# Side-chain swaps in a minibinder for a Paenibacillus BC1872 family protein

The target is a BC1872 family protein from Paenibacillus.

Target sequence: MTQIAEVTKELILGMLPCRELDALVGKYVVEETPEIKWYAVNKEETVIHKDFIFQSEADEWLEFDKEHGPERGLKIVRRELYSKYSEDMFDAWAVEERIVELRLQAKYCESLKRVVVGTGEYVGMFDYIHATPAQRCKAALLAVLDL

Starting binder sequence: MDDELAEIVRRFAAELEQAGSAEEIFEAFIRFKRRLQAFAEARKEDDDGEDRRERRKDVWERAYDLLFDAISPEELQRLNEILDRS

In silico complex, binder last:
């Protein structure tokens, strides 16, 4: 994964629901401590075996796989797992609870309007009610980062 | 239809009737979400992560359908004007 050296408005607005958007929200808005998990992936980064709690467990599994099957070019990678803020509406609501804690309601509402209007289909309050988890994440990031 | 869910929606609609700013609309929305979350959590059964997410999604979708019917066209217009000013 390429590390994002600078978070810009254009980057945020262009993101789809994904782990990277969740991580930005987890880091900058919610300040969530992520779970650390270890995965066995192939050269295409497809997950072959998941959710090891310790690297040593993953390494042992990989050694066993190598001894008992054909070579597949697998490697062990470390992942930081945040809540699915950009895909799950209830997780996205926790983002909005954080906005209240930060006293950024006005900035958030303005940012959400910009995110929704940016689609070119703003029709009013129901666009706020219909806003997707990803749109809420984007609005929260814009508000917190003052973008 | 669950009478408790309908009451949560009715309270949100009533709070929206009293809202005069985008901030007040958002804060009413936050209270509505808190009540929905409490309602959804109170209905736990043999819960795993996928079943829990599916139940929470169903609660939201049912609440949204009720809310769509509860806000009059006139009230919707008023709320939209407030949001457009912000």
């Amino acid at each position: 994964m390429t590390q994002i050296a600078e978070v810009t408005k254009e980057l945020i607005l262009g993101m789809l629901p994904c782990r990277e958007l969740d991580a930005l929200v987890g880091k900058y808005v919610v300040e969530e401590t992520p779970e650390i998990k270890w995965y066995a992936v192939n050269k295409e980064e497809t997950v072959i075996h998941k959710d090891f709690i310790f690297q040593s467990e993953a390494d042992e599994w990989l050694e066993f796989d190598k001894e008992h099957g054909p070579e597949r070019g697998l490697k062990i990678v470390r992942r930081e797992l945040y809540s699915k803020y950009s895909e799950d509406m209830f997780d996205a609501w926790a983002v909005e609870e954080r906005i209240v804690e930060l006293r950024l309601q006005a900035k958030y509402c303005e940012s959400l309007k910009r995110v929704v209007v940016g689609t070119g289909e703003y029709v009013g309050m129901f666009d706020y009610i219909h806003a997707t988890p990803a749109q809420r994440c984007k609005a929260a990031l814009l508000a917190v980062l003052d973008l | 239809m669950d009478d408790e869910l309908a009451e949560i929606v009715r309270r949100f609609a009533a709070e929206l009737e009293q809202a005069g700013s985008a901030e007040e609309i958002f804060e009413a929305f936050i209270r509505f979400k808190r009540r929905l979350q409490a309602f959804a959590e109170a209905r736990k059964e043999d819960d795993d992560g996928e079943d829990r997410r599916e139940r929470r999604k169903d609660v939201w979708e049912r609440a949204y359908d009720l809310l769509f019917d509860a806000i009059s066209p006139e009230e919707l217009q008023r709320l939209n004007e407030i949001l457009d000013r912000s």

All structures and binding effects here are model predictions, and experiments might show something different.

## The binder's second helix

Problem: The starting binder is the first template, meaning the best design so far. A mutant combines E23M and F26Q in helix 2 with R53K in helix 3. Glu23 has no steady target contact, Phe26 rests against target Glu96, Ile99, Val100, Gln105, Tyr108 and Cys109, and Arg53 forms a salt bridge with target Asp88. How does the mutant compare?

Solution: Predicted binding is weaker, and the template stays. The mutant cannot be placed reliably on the target. Losing the phenyl ring from a largely nonpolar pocket is a plausible cause, but the swaps are not separated.

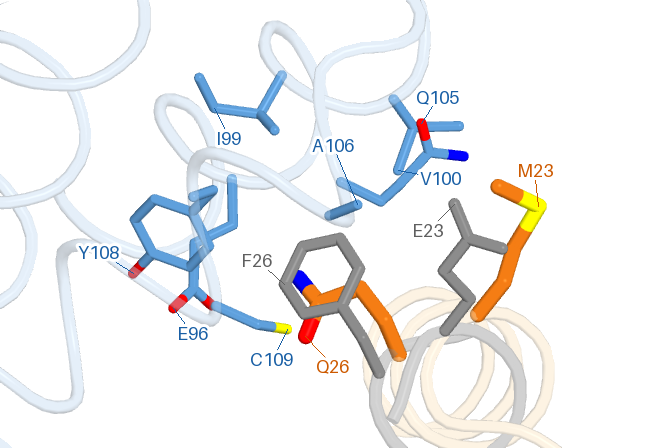
F26Q and E23M near target Glu96, Ile99, Val100, Gln105, Tyr108 and Cys109, with old side chains gray, new ones orange and target residues blue. These views use one predicted model apiece and draw its polar contacts as dashes; only those that persist from model to model count as bonds in the text.

Problem: Binder Phe29, in helix 2, leans on target Ile129. What follows when F29D replaces its ring with a carboxylate?

Solution: Predicted binding is about the same, so the swap is not kept. Asp29 sits near the like charge of target Glu96. Binder Trp60 shifts from target Ile129 to Met89, and binder Ala22 reaches target Cys109. Such adjustments may offset the lost ring.

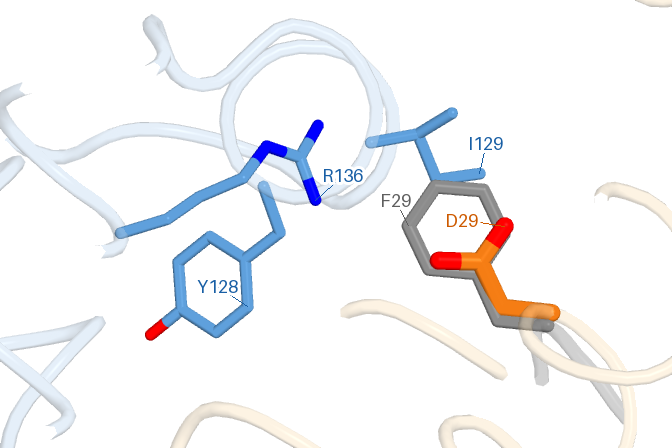
F29D beside target Tyr128, Ile129 and Arg136.

Problem: Binder Lys33, in helix 2, lies against target Trp93 and pairs with Glu96, while close to the positive Arg136. What does K33A do?

Solution: No real change in affinity is expected, and Lys33 remains. Alanine still touches Trp93. Removing the charge ends both an attraction and a repulsion, which may roughly cancel.

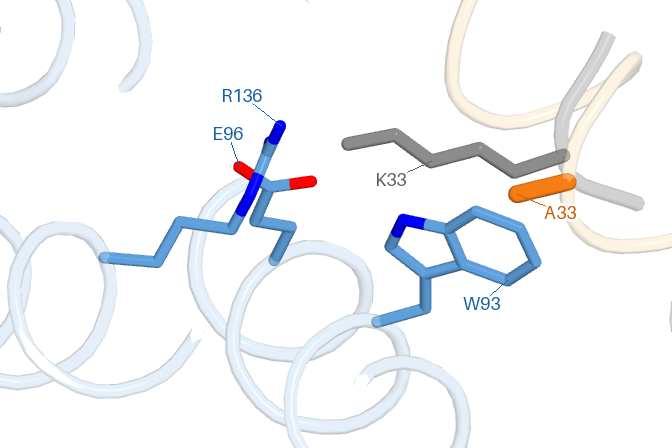
K33A with target Trp93, Glu96 and Arg136.

Problem: K33N, R34K and L76Q are made together. Lys33 has the contacts just described, its neighbor Arg34 forms a salt bridge with target Glu97, and Leu76 in helix 4 touches target Phe126. How does this mutant fare?

Solution: It is level with the template by the score and is set aside. Asn33 stays on target Trp93 and hydrogen-bonds to Glu96. Lys34 lies against Trp93 and Glu97 without the salt bridge, and Gln76 still meets Phe126. The replacements appear to cover much the same surface.

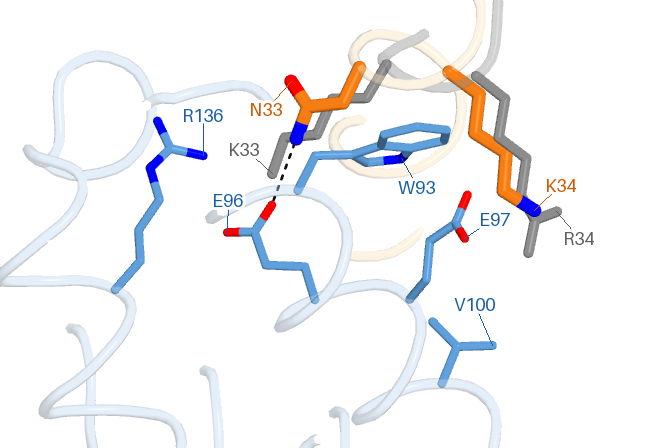
K33N and R34K near target Trp93, Glu96, Glu97, Val100 and Arg136.

Problem: F26H puts a smaller, polar ring where binder Phe26 fills the pocket around target Ile99, Val100 and Tyr108. What is the predicted effect?

Solution: Predicted binding holds steady, and the template keeps Phe26. Histidine retains target Glu96, Gln105 and Tyr108 but loses Ile99, Val100 and Cys109. It adds hydrogen bonds to the target's Glu96 backbone and to Tyr128, which probably make up for the reduced nonpolar contact.

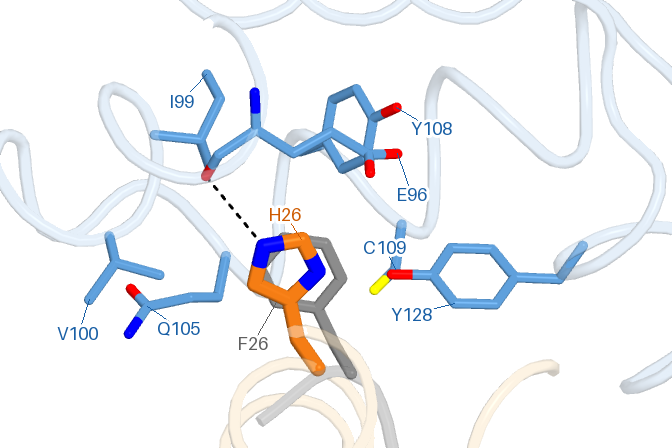
F26H among target Glu96, Ile99, Val100, Gln105, Tyr108, Cys109 and Tyr128.

Problem: Binder Glu23 has no lasting contact with the target. What comes of reversing its charge with E23R?

Solution: The swap is predicted to be neutral and is not adopted. Arg23 hydrogen-bonds to target Gln105, while binder Tyr64 loses its hydrogen bond to target His130. A polar contact at the rim competes with water and may be worth little.

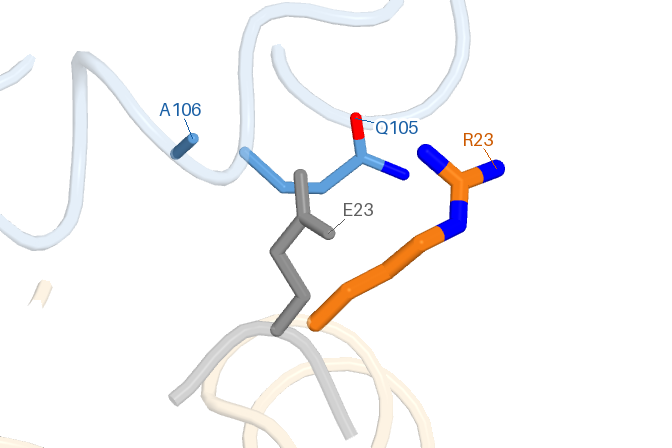
E23R next to target Gln105 and Ala106.

## Helix 2 and the binder's C-terminal end

Problem: A mutant carries I25M and E27A in helix 2 and D84P at the end of helix 4. Ile25 has no steady target contact, Glu27 hydrogen-bonds to target Gln105, and the Asp84 backbone hydrogen-bonds to target Lys113. What is the net result?

Solution: There is neither a predicted gain nor a loss, so the template stands. Met25 reaches target Met125, Ala27 loses contact, and Pro84 settles against target Cys109 and Glu110. New packing may balance the lost hydrogen bonds, and proline probably disturbs little so near the chain's end.

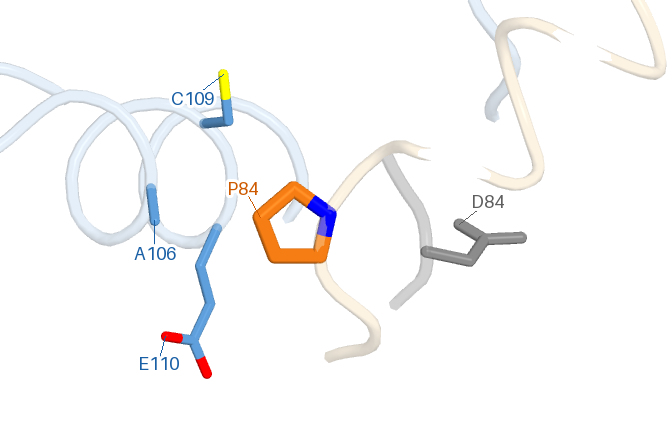
D84P near target Ala106, Cys109 and Glu110, with the old binder laid onto the new pose.

Problem: E23R now comes with I30L and D84L. Glu23 lacks a steady partner, Ile30 in helix 2 touches target Glu96 and Val100, and the Asp84 backbone bonds to target Lys113. Which way does predicted binding move?

Solution: The combination is expected to reduce affinity and is dropped. No dependable bound arrangement emerges. Since E23R alone is neutral, suspicion falls on one of the leucines or on the combination.

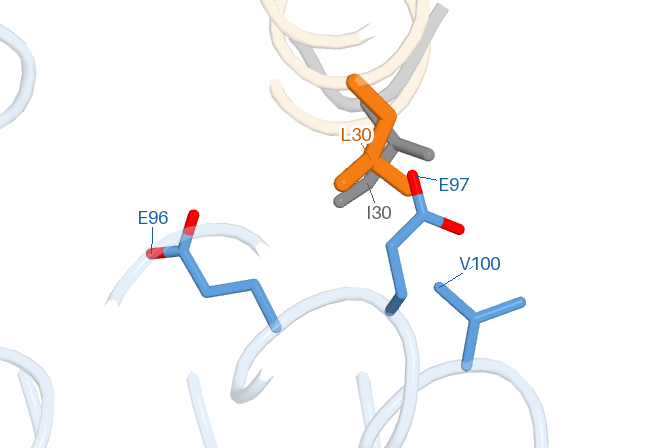
I30L with target Glu96, Glu97 and Val100.

Problem: The binder's last residue, Ser86, only grazes target Lys113. How does S86L affect the design?

Solution: It is predicted to improve binding, and this mutant becomes the template. Leu86 rests against target Cys109. The larger hydrophobic side chain probably covers nonpolar surface that serine leaves exposed.

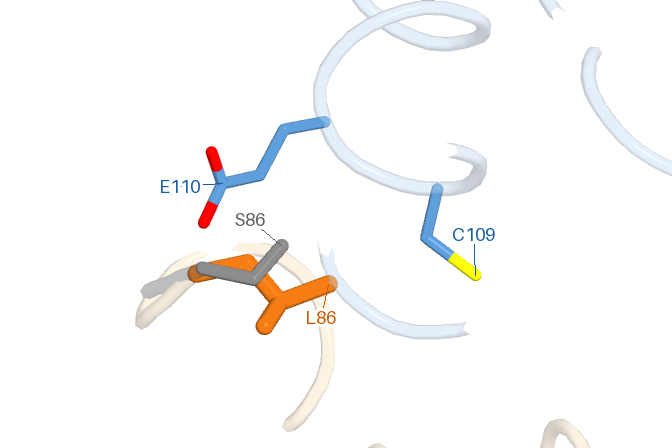
S86L beside target Cys109 and Glu110.

## Polar side chains around the interface

Problem: Binder Arg53, in helix 3, makes a salt bridge with Asp88 in a target loop. What happens with R53F?

Solution: The score does not distinguish it from the template, which keeps Arg53. Phe53 lies against Asp88 with no charge pairing. The salt bridge seems dispensable, perhaps because it is exposed to solvent.

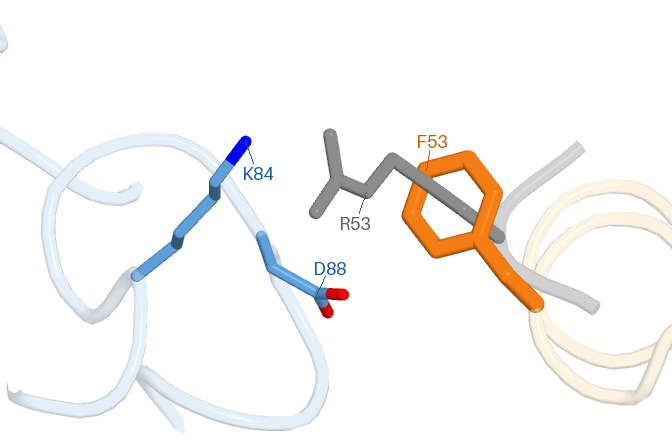
R53F near target Lys84 and Asp88.

Problem: R34Y and A40S in helix 2 are joined by D84F. Arg34 touches and pairs with target Glu97, Ala40 has no steady contact, and Asp84 in this template only brushes target Lys113 and Tyr122. How does the mutant rank?

Solution: The predicted loss is large, and none of the swaps is kept. The position of the binder on the target becomes uncertain. A bulky ring at 34 or 84 could crowd the interface, and serine is less helix-friendly than alanine, but no single cause can be assigned.

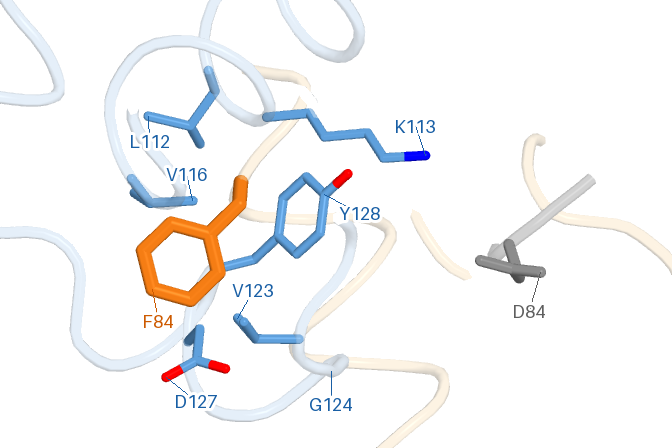
D84F near target Leu112, Lys113, Val116, Val123 and Tyr128, with the mutant laid onto the template's pose.

Problem: Binder Asn80, in helix 4, sits against target Gly124 and hydrogen-bonds to the Met125 backbone. N80Q lengthens it by one methylene. What is the outcome?

Solution: The swap is predicted to impair binding, so Asn80 stays. The modelled complex is too uncertain to give new contacts. A backbone partner has little freedom to move, so the longer amide probably overshoots the position that asparagine fits.

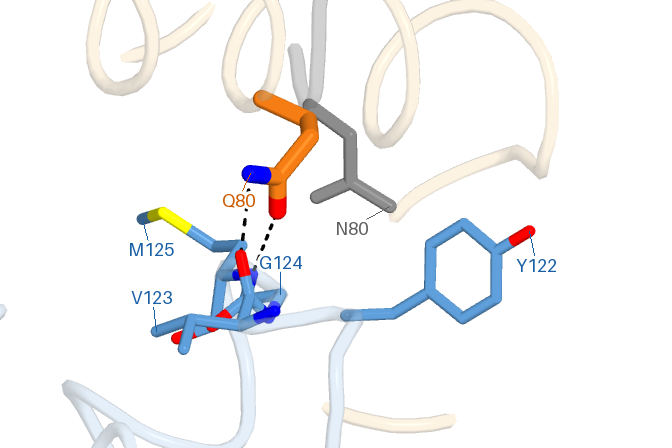
N80Q beside target Tyr122, Val123, Gly124 and Met125.

## The surface around target Trp93 and Glu96

Problem: F29D is made again, now in the template containing Leu86. Binder Phe29 still touches target Ile129. What does the swap do here?

Solution: Predicted binding is much stronger, and the mutant is the new template. Asp29 again lies near the like-charged target Glu96. Binder Phe12 now meets target Ile129, and both Leu86 and the Leu83 backbone engage target Lys113. Meanwhile, binder Leu36, Trp60 and Tyr64 lose contact with target Trp93, Ile129 and Phe126, respectively.

The aspartate's own contacts do not explain the gain. Removing the ring may let the binder settle in a way that suits Leu86, which would account for the neutral result without that leucine.

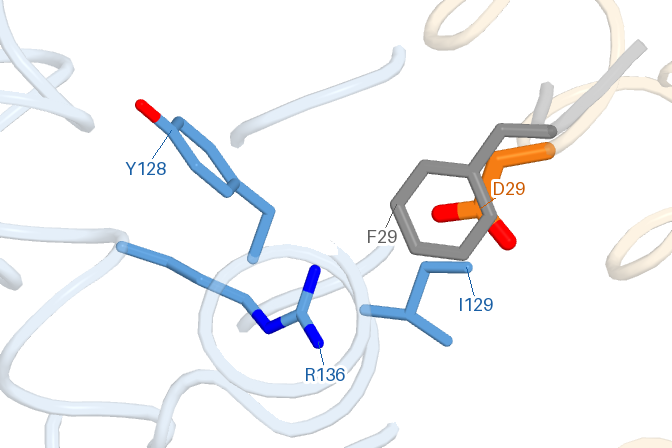
F29D with target Tyr128, Ile129 and Arg136.

Problem: Binder Ile30 contacts target Glu96 and Val100. How does its isomer perform when I30L is made alone?

Solution: The mutant is inferior by the score, and Ile30 is retained. Leu30 touches target Glu97 instead, and binder Phe26 loses target Ile99, although Asp29 gains Ile129. Isoleucine's branching near the backbone seems to fit this spot better. That agrees with the earlier mutant containing I30L, without proving the cause there.

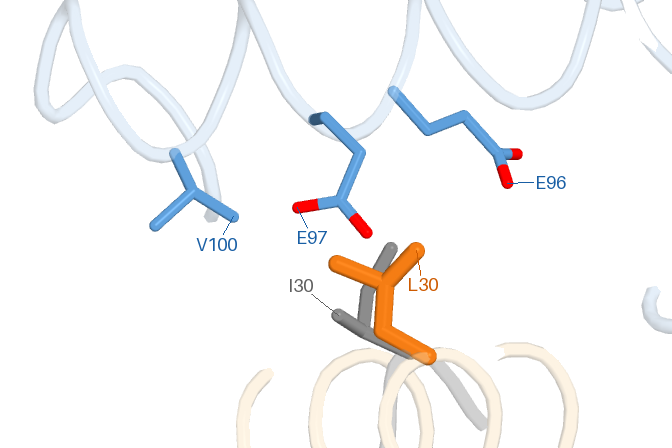
I30L beside target Glu96, Glu97 and Val100.

Problem: E27L and Q37I in helix 2 are combined with W60Y in helix 3. Glu27 only skims target Gln105, Gln37 makes marginal contact with target Trp93, and Trp60 lies against target Met89 and Trp93. What is predicted?

Solution: The set is expected to enhance affinity, and all three swaps enter the template. Ile37 sits against Trp93, Tyr60 keeps Met89 and Trp93, and Leu27 just reaches target Val100 and Gln105. Better hydrophobic cover of the Trp93 ring is a reasonable explanation, though no swap is tested separately.

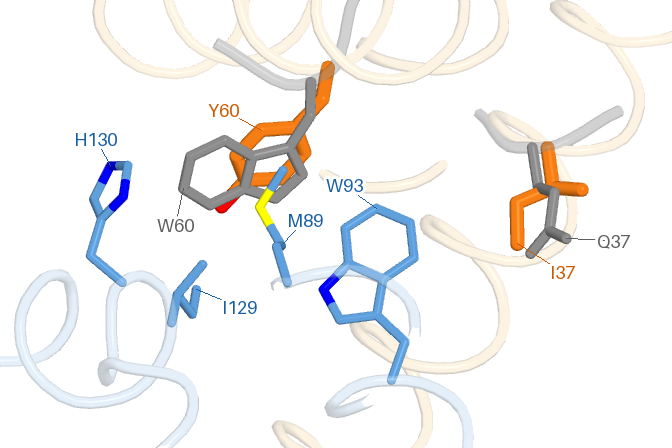
W60Y and Q37I near target Met89, Trp93, Ile129 and His130.

Problem: Binder Glu54, in helix 3, has no steady target partner. What does E54A change?

Solution: Predicted affinity is essentially unchanged, and Glu54 stays. Alanine makes no steady contact either, and binder Phe68 slips off target Phe126. Position 54 probably lies outside the binding surface.

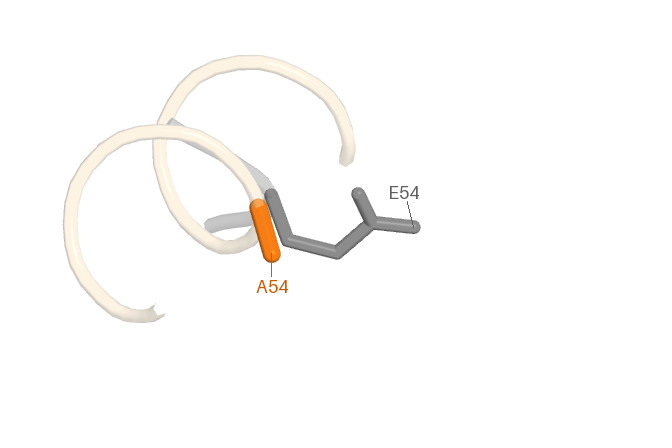
E54A, with no target residue close enough to be drawn.

Problem: Binder Lys33 still touches target Trp93 and sits between the opposite charges of Glu96 and Arg136. How does K33I compare?

Solution: The two are comparable by the score, so the template is unchanged. Ile33 keeps the Trp93 contact, and binder Asp29 forms a salt bridge with target Arg136. Binder Ile30 trades target Val100 for Trp93, Arg34 loses its bridge to Glu97, and Tyr60 leaves Trp93. As with alanine and asparagine, a charge at 33 appears optional.

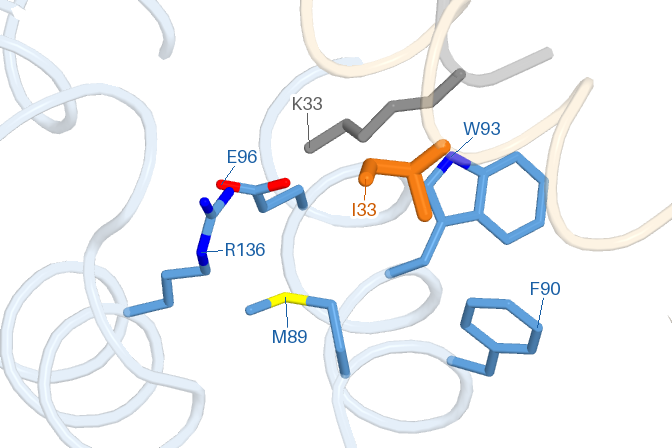
K33I among target Met89, Phe90, Trp93, Glu96 and Arg136.

## What the target asks of a binder

The best design carries E27L, F29D, Q37I, W60Y and S86L. It is far superior to the start by the score, and its interface is predicted with confidence.

Final binder sequence: MDDELAEIVRRFAAELEQAGSAEEIFLADIRFKRRLIAFAEARKEDDDGEDRRERRKDVYERAYDLLFDAISPEELQRLNEILDRL

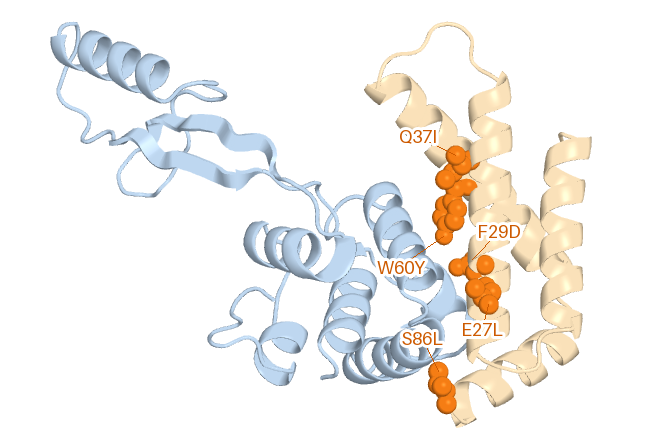
The whole final complex, with the target pale blue, the binder pale orange and side chains that differ from the start as orange spheres.

The predictions favor a ring at binder position 26, Phe or His, in the pocket by target Tyr108, with isoleucine at 30 against Glu96 and Val100. Target Trp93 is well served by Ile37 and Tyr60, a choice supported only together with Leu27. Binder Phe12, Tyr64, Leu67, Phe68, Leu76, Leu79 and Leu83 cover the target's stretch from Met125 to His130, though most are never varied.

Toward the binder's C terminus, the predictions favor the short amide of Asn80 for the target's Met125 backbone and a leucine at 86 against Cys109. With Leu86 present, aspartate is strongly preferred to phenylalanine at 29. The charges at binder positions 23, 33, 53 and 54 seem to matter little individually.

The swaps to avoid are N80Q and I30L, each a predicted loss alone. Glutamine at 26, tyrosine at 34, serine at 40 and leucine or phenylalanine at 84 call for caution, but they appear only alongside other swaps.